# Mutating a nanobody against thymidylate kinase

The target is thymidylate kinase from Cellvibrionales.

Target sequence: MDLSHMRTLYEIGRITDVMAVADNKDGSWHIDCHDLWGRTLHLTTTTGDACHFTSLDAASEAAHDIGFKEIHIVEH

Starting nanobody, numbered sequentially along the chain: QLQLVESGGGLVQAGGSMRLSCAASGSIIGYVMGWHRQAPGKQRELVAAIKGDRAATDDSVKGRFTISRDNTKNTVYLQMNSLKVEDTAVYYCARRERGYDEPTYWGQGTQVTVSS

The two are predicted to dock like this:
Amino acid sequence: MDLSHMRTLYEIGRITDVMAVADNKDGSWHIDCHDLWGRTLHLTTTTGDACHFTSLDAASEAAHDIGFKEIHIVEH
Amino acid sequence: QLQLVESGGGLVQAGGSMRLSCAASGSIIGYVMGWHRQAPGKQRELVAAIKGDRAATDDSVKGRFTISRDNTKNTVYLQMNSLKVEDTAVYYCARRERGYDEPTYWGQGTQVTVSS
């Protein structure tokens, strides 16, 4: 799901938490969200490609843009 | 460490109503709280979940079951109306930690038996 869709899901209360997940191979980060049922929703570009962030600060900005005030950090 | 204790189960006739309670020994604020059930010979299934003001129910119980919470009592409720024999199960309260896809804390369960 892209950022615009994730923001809509946040606004209607369909997603419950956001994680910045460390990629082990290159020090980048990706964003996942959970819904109330615990399903994982992956943040993508508008074309469906995975979003990778070069820093935790960049990933945190994306989570804030979705609407979350608190981000859960997942490191390996 | 966190303890979840369900109560309010028992025997009820089909078409009847029942309210389950889940008392938590710690905070429920900021977590997804859920009611799961396990019928004999079946896998445990999530039937209702709540976080803050946001609640949802499984389609099999939609319009019949309502999840709610009382933050001052650290308690979660399941109101079950129009009960059917197929609702017979052990009902479990659970807390899902942030960043997890499944609950890590479970109650012991309370039996609900719906007779025809």

All structures and effects on binding are computed rather than measured, reflecting how a predictive model judges the interface.

## 1. D101S

Q: What happens when D101S replaces an aspartate in the binder's CDR3 with serine?

A: The modelled interaction gets stronger, and this mutant becomes the parent sequence. Asp101 rests against the target's His34 and Gly38, whereas Ser101 keeps only His34. No contact is added, so the benefit may come from removing a negative charge.

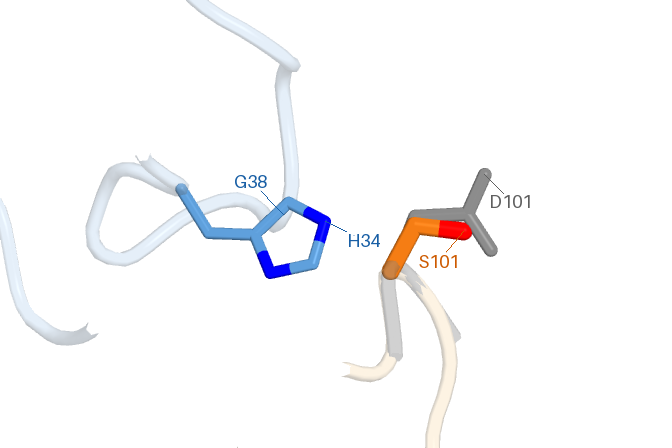
D101S beside target His34 and Gly38, with the old side chain gray, the new one orange and target residues blue. In every panel, a dashed line is a polar contact in that particular model; the discussion ignores those that don't recur across predictions.

## 2. T57K+D58M

Q: How does the binder respond to T57K+D58M in CDR2?

A: Its modelled interaction becomes far weaker, so the parent sequence stays. Position 57 only grazes the target's Trp37 either way, while Met58 settles against it. Binder Ala56 and Arg98 gain contacts, but Ala49 loses the target's Leu36 and Trp37. That lost packing may outweigh the gains, though neither mutation can be blamed alone.

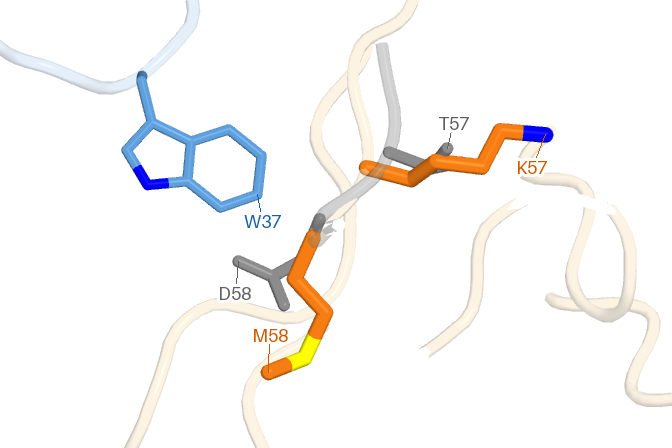
T57K+D58M beside target Trp37.

## 3. K51F+R54W

Q: K51F+R54W makes two basic CDR2 residues aromatic. What follows?

A: A much weaker modelled interaction. Lys51 had hydrogen-bonded to the target backbone at Thr16, and Arg54 at Glu11 and Ile12. Those bonds vanish as both rings lean on Ile12, with Phe51 also meeting Gly13. The binder shifts, and its Ala49 leaves the target's Leu36 and Trp37. The new hydrophobic contacts apparently cannot compensate.

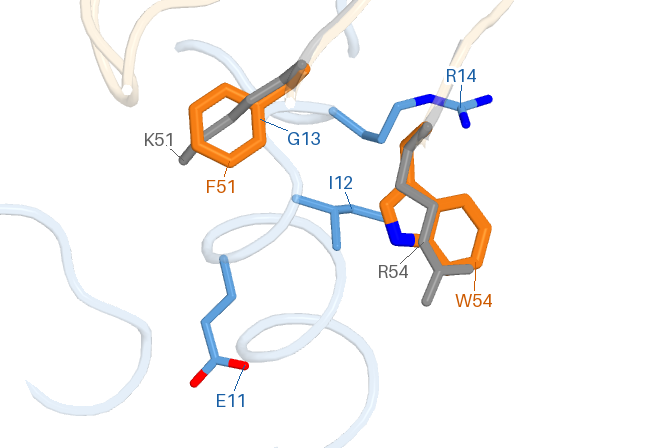
K51F+R54W near target Glu11, Ile12, Gly13 and Arg14, with the old binder overlaid on the new pose.

## 4. R98K+S101L

Q: What is the effect of R98K+S101L in CDR3?

A: The modelled interaction weakens sharply. In the parent sequence, Arg98 skims the target's Asp17, Glu70 and His72, and Ser101 sits against His34. The mutant cannot be placed reliably on the target. Leucine may be too bulky here, but its effect is inseparable from the lysine's.

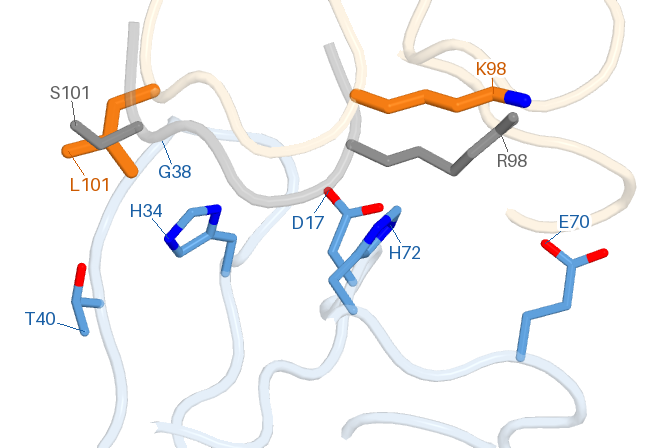
R98K+S101L with target Asp17, His34, Gly38, Thr40, Glu70 and His72.

## 5. A49V+Y100Q

Q: A49V+Y100Q enlarges a CDR2 alanine and removes a CDR3 ring. Does this matter?

A: The modelled interaction stays about the same, and the parent sequence is retained. Val49 still meets the target's Leu36 and Trp37. Gln100 keeps the hydrogen bond to target His34, which uses the binder's backbone and so probably needs no ring. Binder Asp58 gains packing against Trp37, while Arg96 loses its salt bridge to target Asp17, so opposing effects could be cancelling.

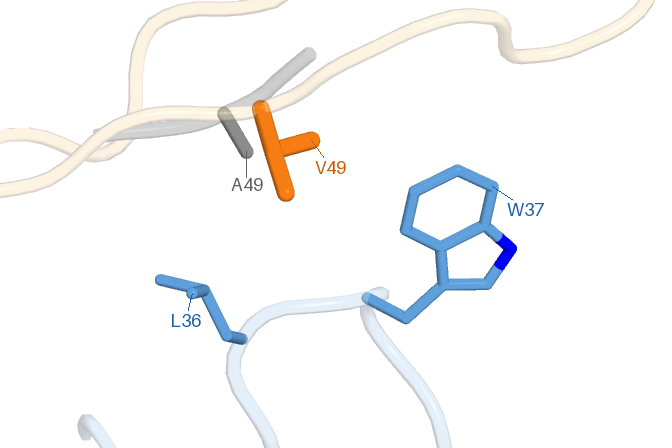
A49V beside target Leu36 and Trp37.

## 6. V32Y

Q: How does V32Y, a larger side chain in CDR1, fare?

A: It leaves the modelled interaction far weaker. Val32 nestles against the target's Thr16 and Leu36, but with tyrosine no dependable binding arrangement emerges. A space suited to compact valine probably cannot hold the ring.

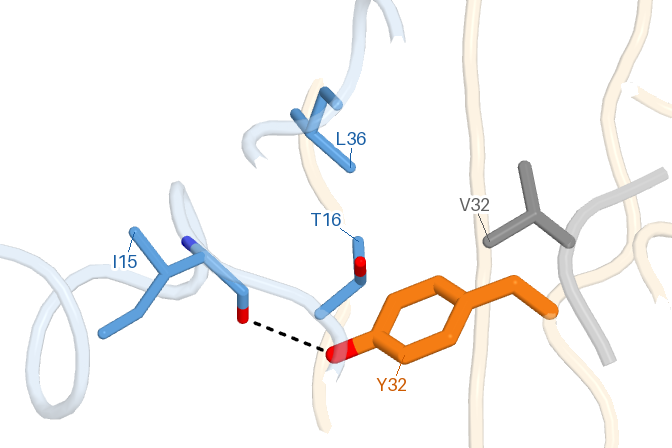
V32Y with target Ile15, Thr16 and Leu36.

## 7. G99L

Q: G99L puts leucine in place of a CDR3 glycine. What is the result?

A: The modelled interaction gets much weaker. Gly99 hydrogen-bonds through its backbone to the target's Asp17, whereas Leu99 lies against Met19 and His72. Binder Lys51 and Arg54 find new partners, but Val32 and Arg96 lose target Thr16, and Ala49 loses Trp37. Glycine may permit a close approach or loop shape that leucine prevents.

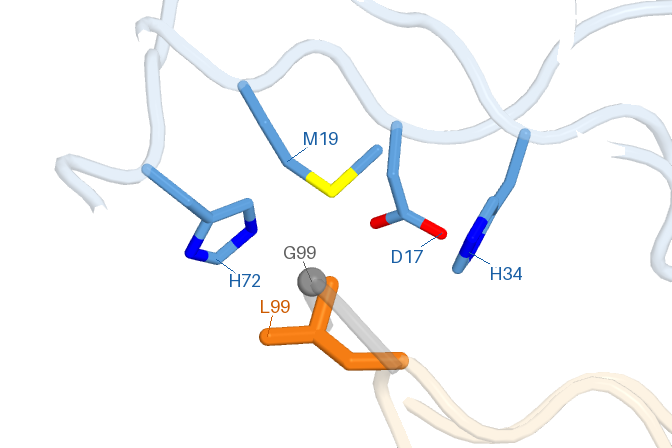
G99L among target Asp17, Met19, His34 and His72.

## 8. R96G

Q: What if R96G removes an arginine side chain from CDR3?

A: The modelled interaction weakens greatly. Arg96 forms a salt bridge with the target's Asp17 and hydrogen-bonds to Thr16 and the backbone of Asp35 and Leu36. Glycine has no side chain to do this, and the mutant's placement becomes uncertain, suggesting that the arginine is an anchor.

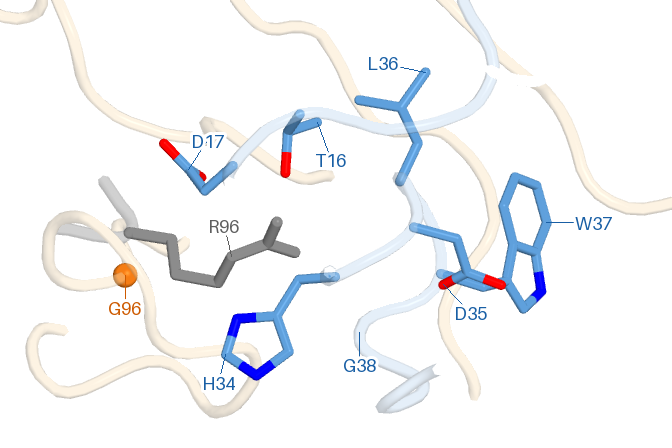
R96G with target Thr16, Asp17 and His34 through Gly38.

## 9. A49H

Q: What does A49H do in CDR2?

A: It makes the modelled interaction far weaker. Ala49 tucks against the target's Leu36 and Trp37, and histidine yields no trustworthy complex. Since valine is tolerated in mutant 5, this hydrophobic spot seems to accept modest growth but not a larger, polar ring.

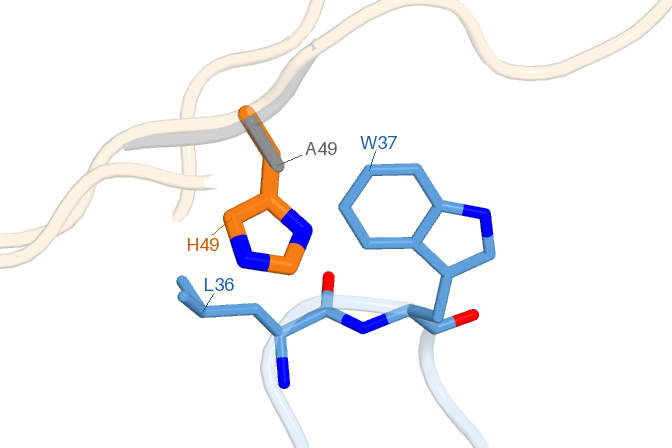
A49H beside target Leu36 and Trp37, with the mutant overlaid on the parent's pose.

## 10. A55V+R96S

Q: A55V+R96S alters both CDR2 and CDR3. How does it compare with the parent sequence?

A: Its modelled interaction is much weaker, with no well-defined placement. Ala55 only brushes the target's Leu36, while serine is too short to reproduce Arg96's polar network. Given R96G, losing arginine is the likelier cause, although valine may contribute.

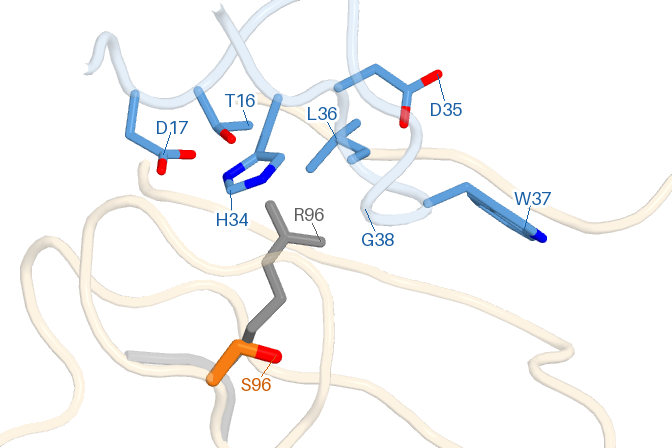
R96S with target Thr16, Asp17 and His34 through Gly38, with the mutant overlaid on the parent's pose.

## 11. K51T

Q: What comes of shortening a CDR2 side chain with K51T?

A: A far weaker modelled interaction. Thr51 still touches the target's Thr16 but lacks lysine's hydrogen bond to its backbone. Binder Val32 also loses target Leu36, and Ala49 loses Trp37, despite a new contact between binder Arg98 and target Asp17. Lysine's long reach and terminal amine probably help seat the binder.

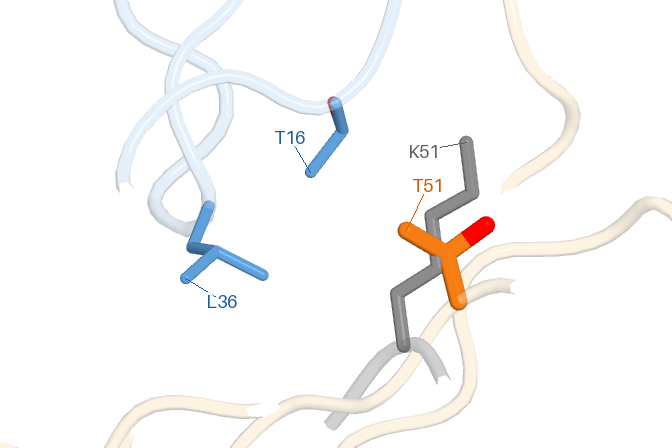
K51T near target Thr16 and Leu36.

## 12. S101E

Q: S101E introduces glutamate into CDR3. Which way does the prediction move?

A: The modelled interaction gets weaker. Glu101 keeps the contact with the target's His34 and even adds a hydrogen bond to Thr40, while binder Arg98 gains packing against target His72. These contacts do not explain the decline, but together with D101S it suggests that negative charge is unwelcome here.

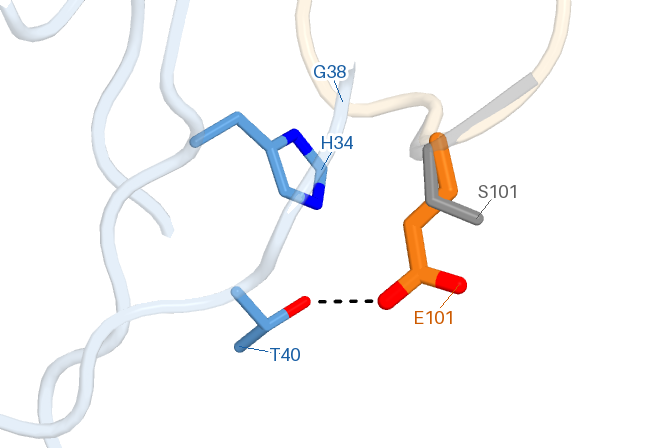
S101E with target His34, Gly38 and Thr40.

## 13. R98P

Q: What happens when R98P places proline in CDR3?

A: The modelled interaction strengthens, making this the new parent sequence. Arg98 has only glancing contact with the target's Asp17, Glu70 and His72, whereas Pro98 rests against His72. Binder Val32 loses target Leu36. Proline restricts backbone motion, so it may steady the loop as well as supply packing.

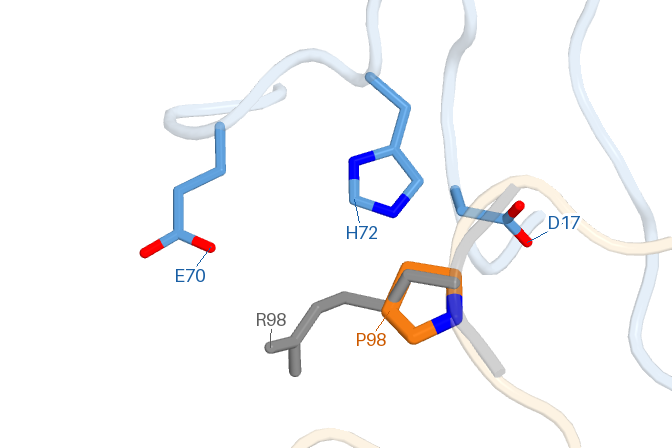
R98P near target Asp17, Glu70 and His72.

## 14. A55Q

Q: How does A55Q, a longer polar residue in CDR2, affect the design?

A: The modelled interaction is essentially unchanged, and the mutation is not carried forward. Glutamine, like alanine, hardly reaches the target's Leu36, suggesting a peripheral position with room to spare.

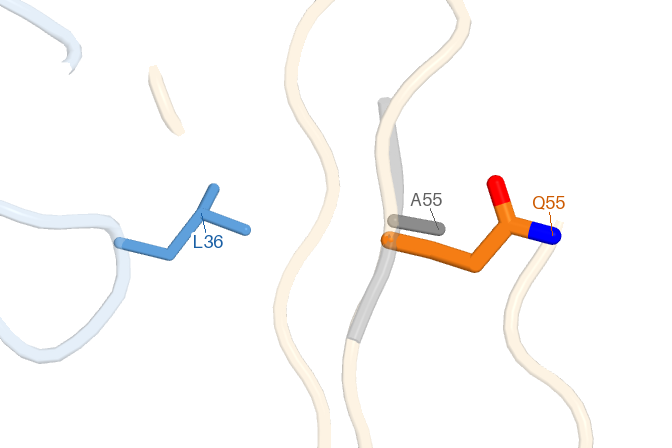
A55Q beside target Leu36.

## 15. R96N

Q: R96N exchanges a CDR3 arginine for a neutral amide. What is predicted?

A: The modelled interaction becomes far weaker, and the binder has no reliable position. Asparagine can form hydrogen bonds, but it lacks the charge to pair with the target's Asp17 and probably the length to link Thr16 with Asp35 and Leu36.

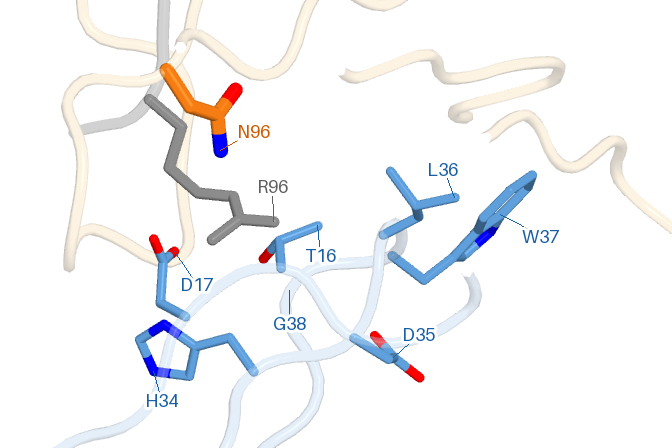
R96N with target Thr16, Asp17 and His34 through Gly38.

## 16. R96F

Q: And what about R96F, an aromatic residue at the same CDR3 position?

A: Again the modelled interaction is much weaker, without a credible bound arrangement. Phenylalanine offers bulk but neither arginine's salt bridge nor its hydrogen bonds. All the replacements tried point to a need for reach, positive charge and hydrogen-bond donors together.

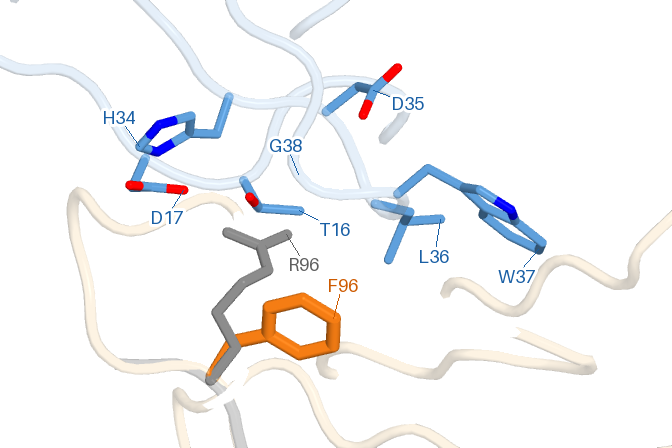
R96F with target Thr16, Asp17 and His34 through Gly38, with the mutant overlaid on the parent's pose.

## 17. R54G+A56G

Q: R54G+A56G puts two glycines into CDR2. What is the outcome?

A: A stronger modelled interaction, and this mutant becomes the parent sequence. Arg54 had hydrogen-bonded to the target backbone at Glu11 and Ile12 and lain against Ile12 and Gly13, while Ala56 met target Trp37. Both glycines make only faint contact, so the contacts do not explain the gain. Extra backbone freedom might help the loop settle, but neither mutation can be credited alone.

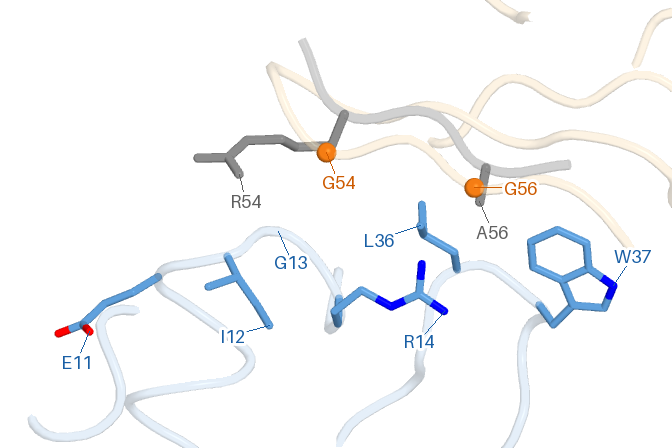
R54G+A56G with target Glu11 through Arg14, Leu36 and Trp37.

## 18. P98R

Q: With those glycines present, what does P98R do by restoring the original CDR3 arginine?

A: It weakens the modelled interaction, so proline stays. Arg98 keeps the packing against the target's His72 and adds a salt bridge to Glu70. That extra contact cannot account for the drop, which agrees with mutant 13 in suggesting that proline's rigidity matters more.

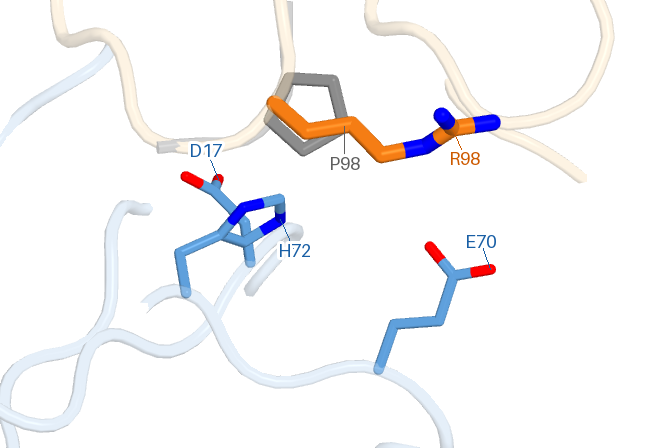
P98R near target Asp17, Glu70 and His72.

## The best design and what the target wants

Mutant 17 is the best overall. It carries R54G+A56G+R98P+D101S, its interface is confidently predicted, and its modelled interaction is far stronger than the starting nanobody's.

Final sequence: QLQLVESGGGLVQAGGSMRLSCAASGSIIGYVMGWHRQAPGKQRELVAAIKGDGAGTDDSVKGRFTISRDNTKNTVYLQMNSLKVEDTAVYYCARREPGYSEPTYWGQGTQVTVSS

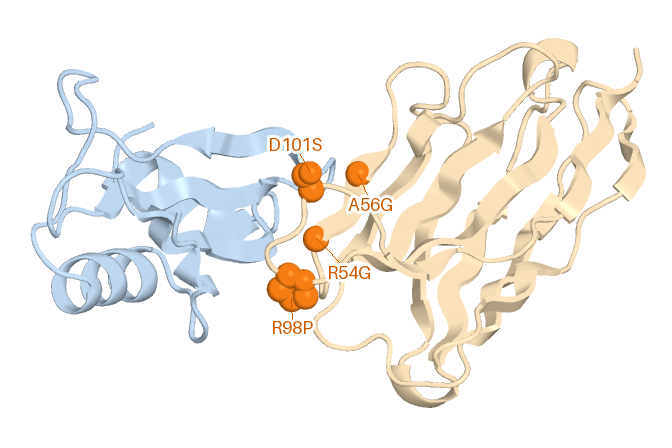
The whole final complex, with the target pale blue, the binder pale orange and side chains that differ from the start as orange spheres.

The predictions favor a binder anchored by Arg96, which engages the target's Thr16, Asp17, Asp35 and Leu36, and by Lys51, which reaches the backbone of Thr16. Nonpolar binder residues surround these bonds: compact Val32 against target Thr16, framework Leu46 (never varied) against Trp37, and alanine or perhaps valine at 49 against Leu36 and Trp37.

In CDR3, they favor proline at 98, glycine at 99 and a small, uncharged serine at 101, with the backbones of 99 and 100 bonding to the target's Asp17 and His34. In CDR2, glycines at 54 and 56 are favored as a pair.

The predictions argue against replacing Arg96 or Lys51, adding large side chains at 32, 49 or 99, and placing an acidic residue at 101. Extra contacts alone are a poor guide here, since several mutants gain them and are still predicted to bind more weakly.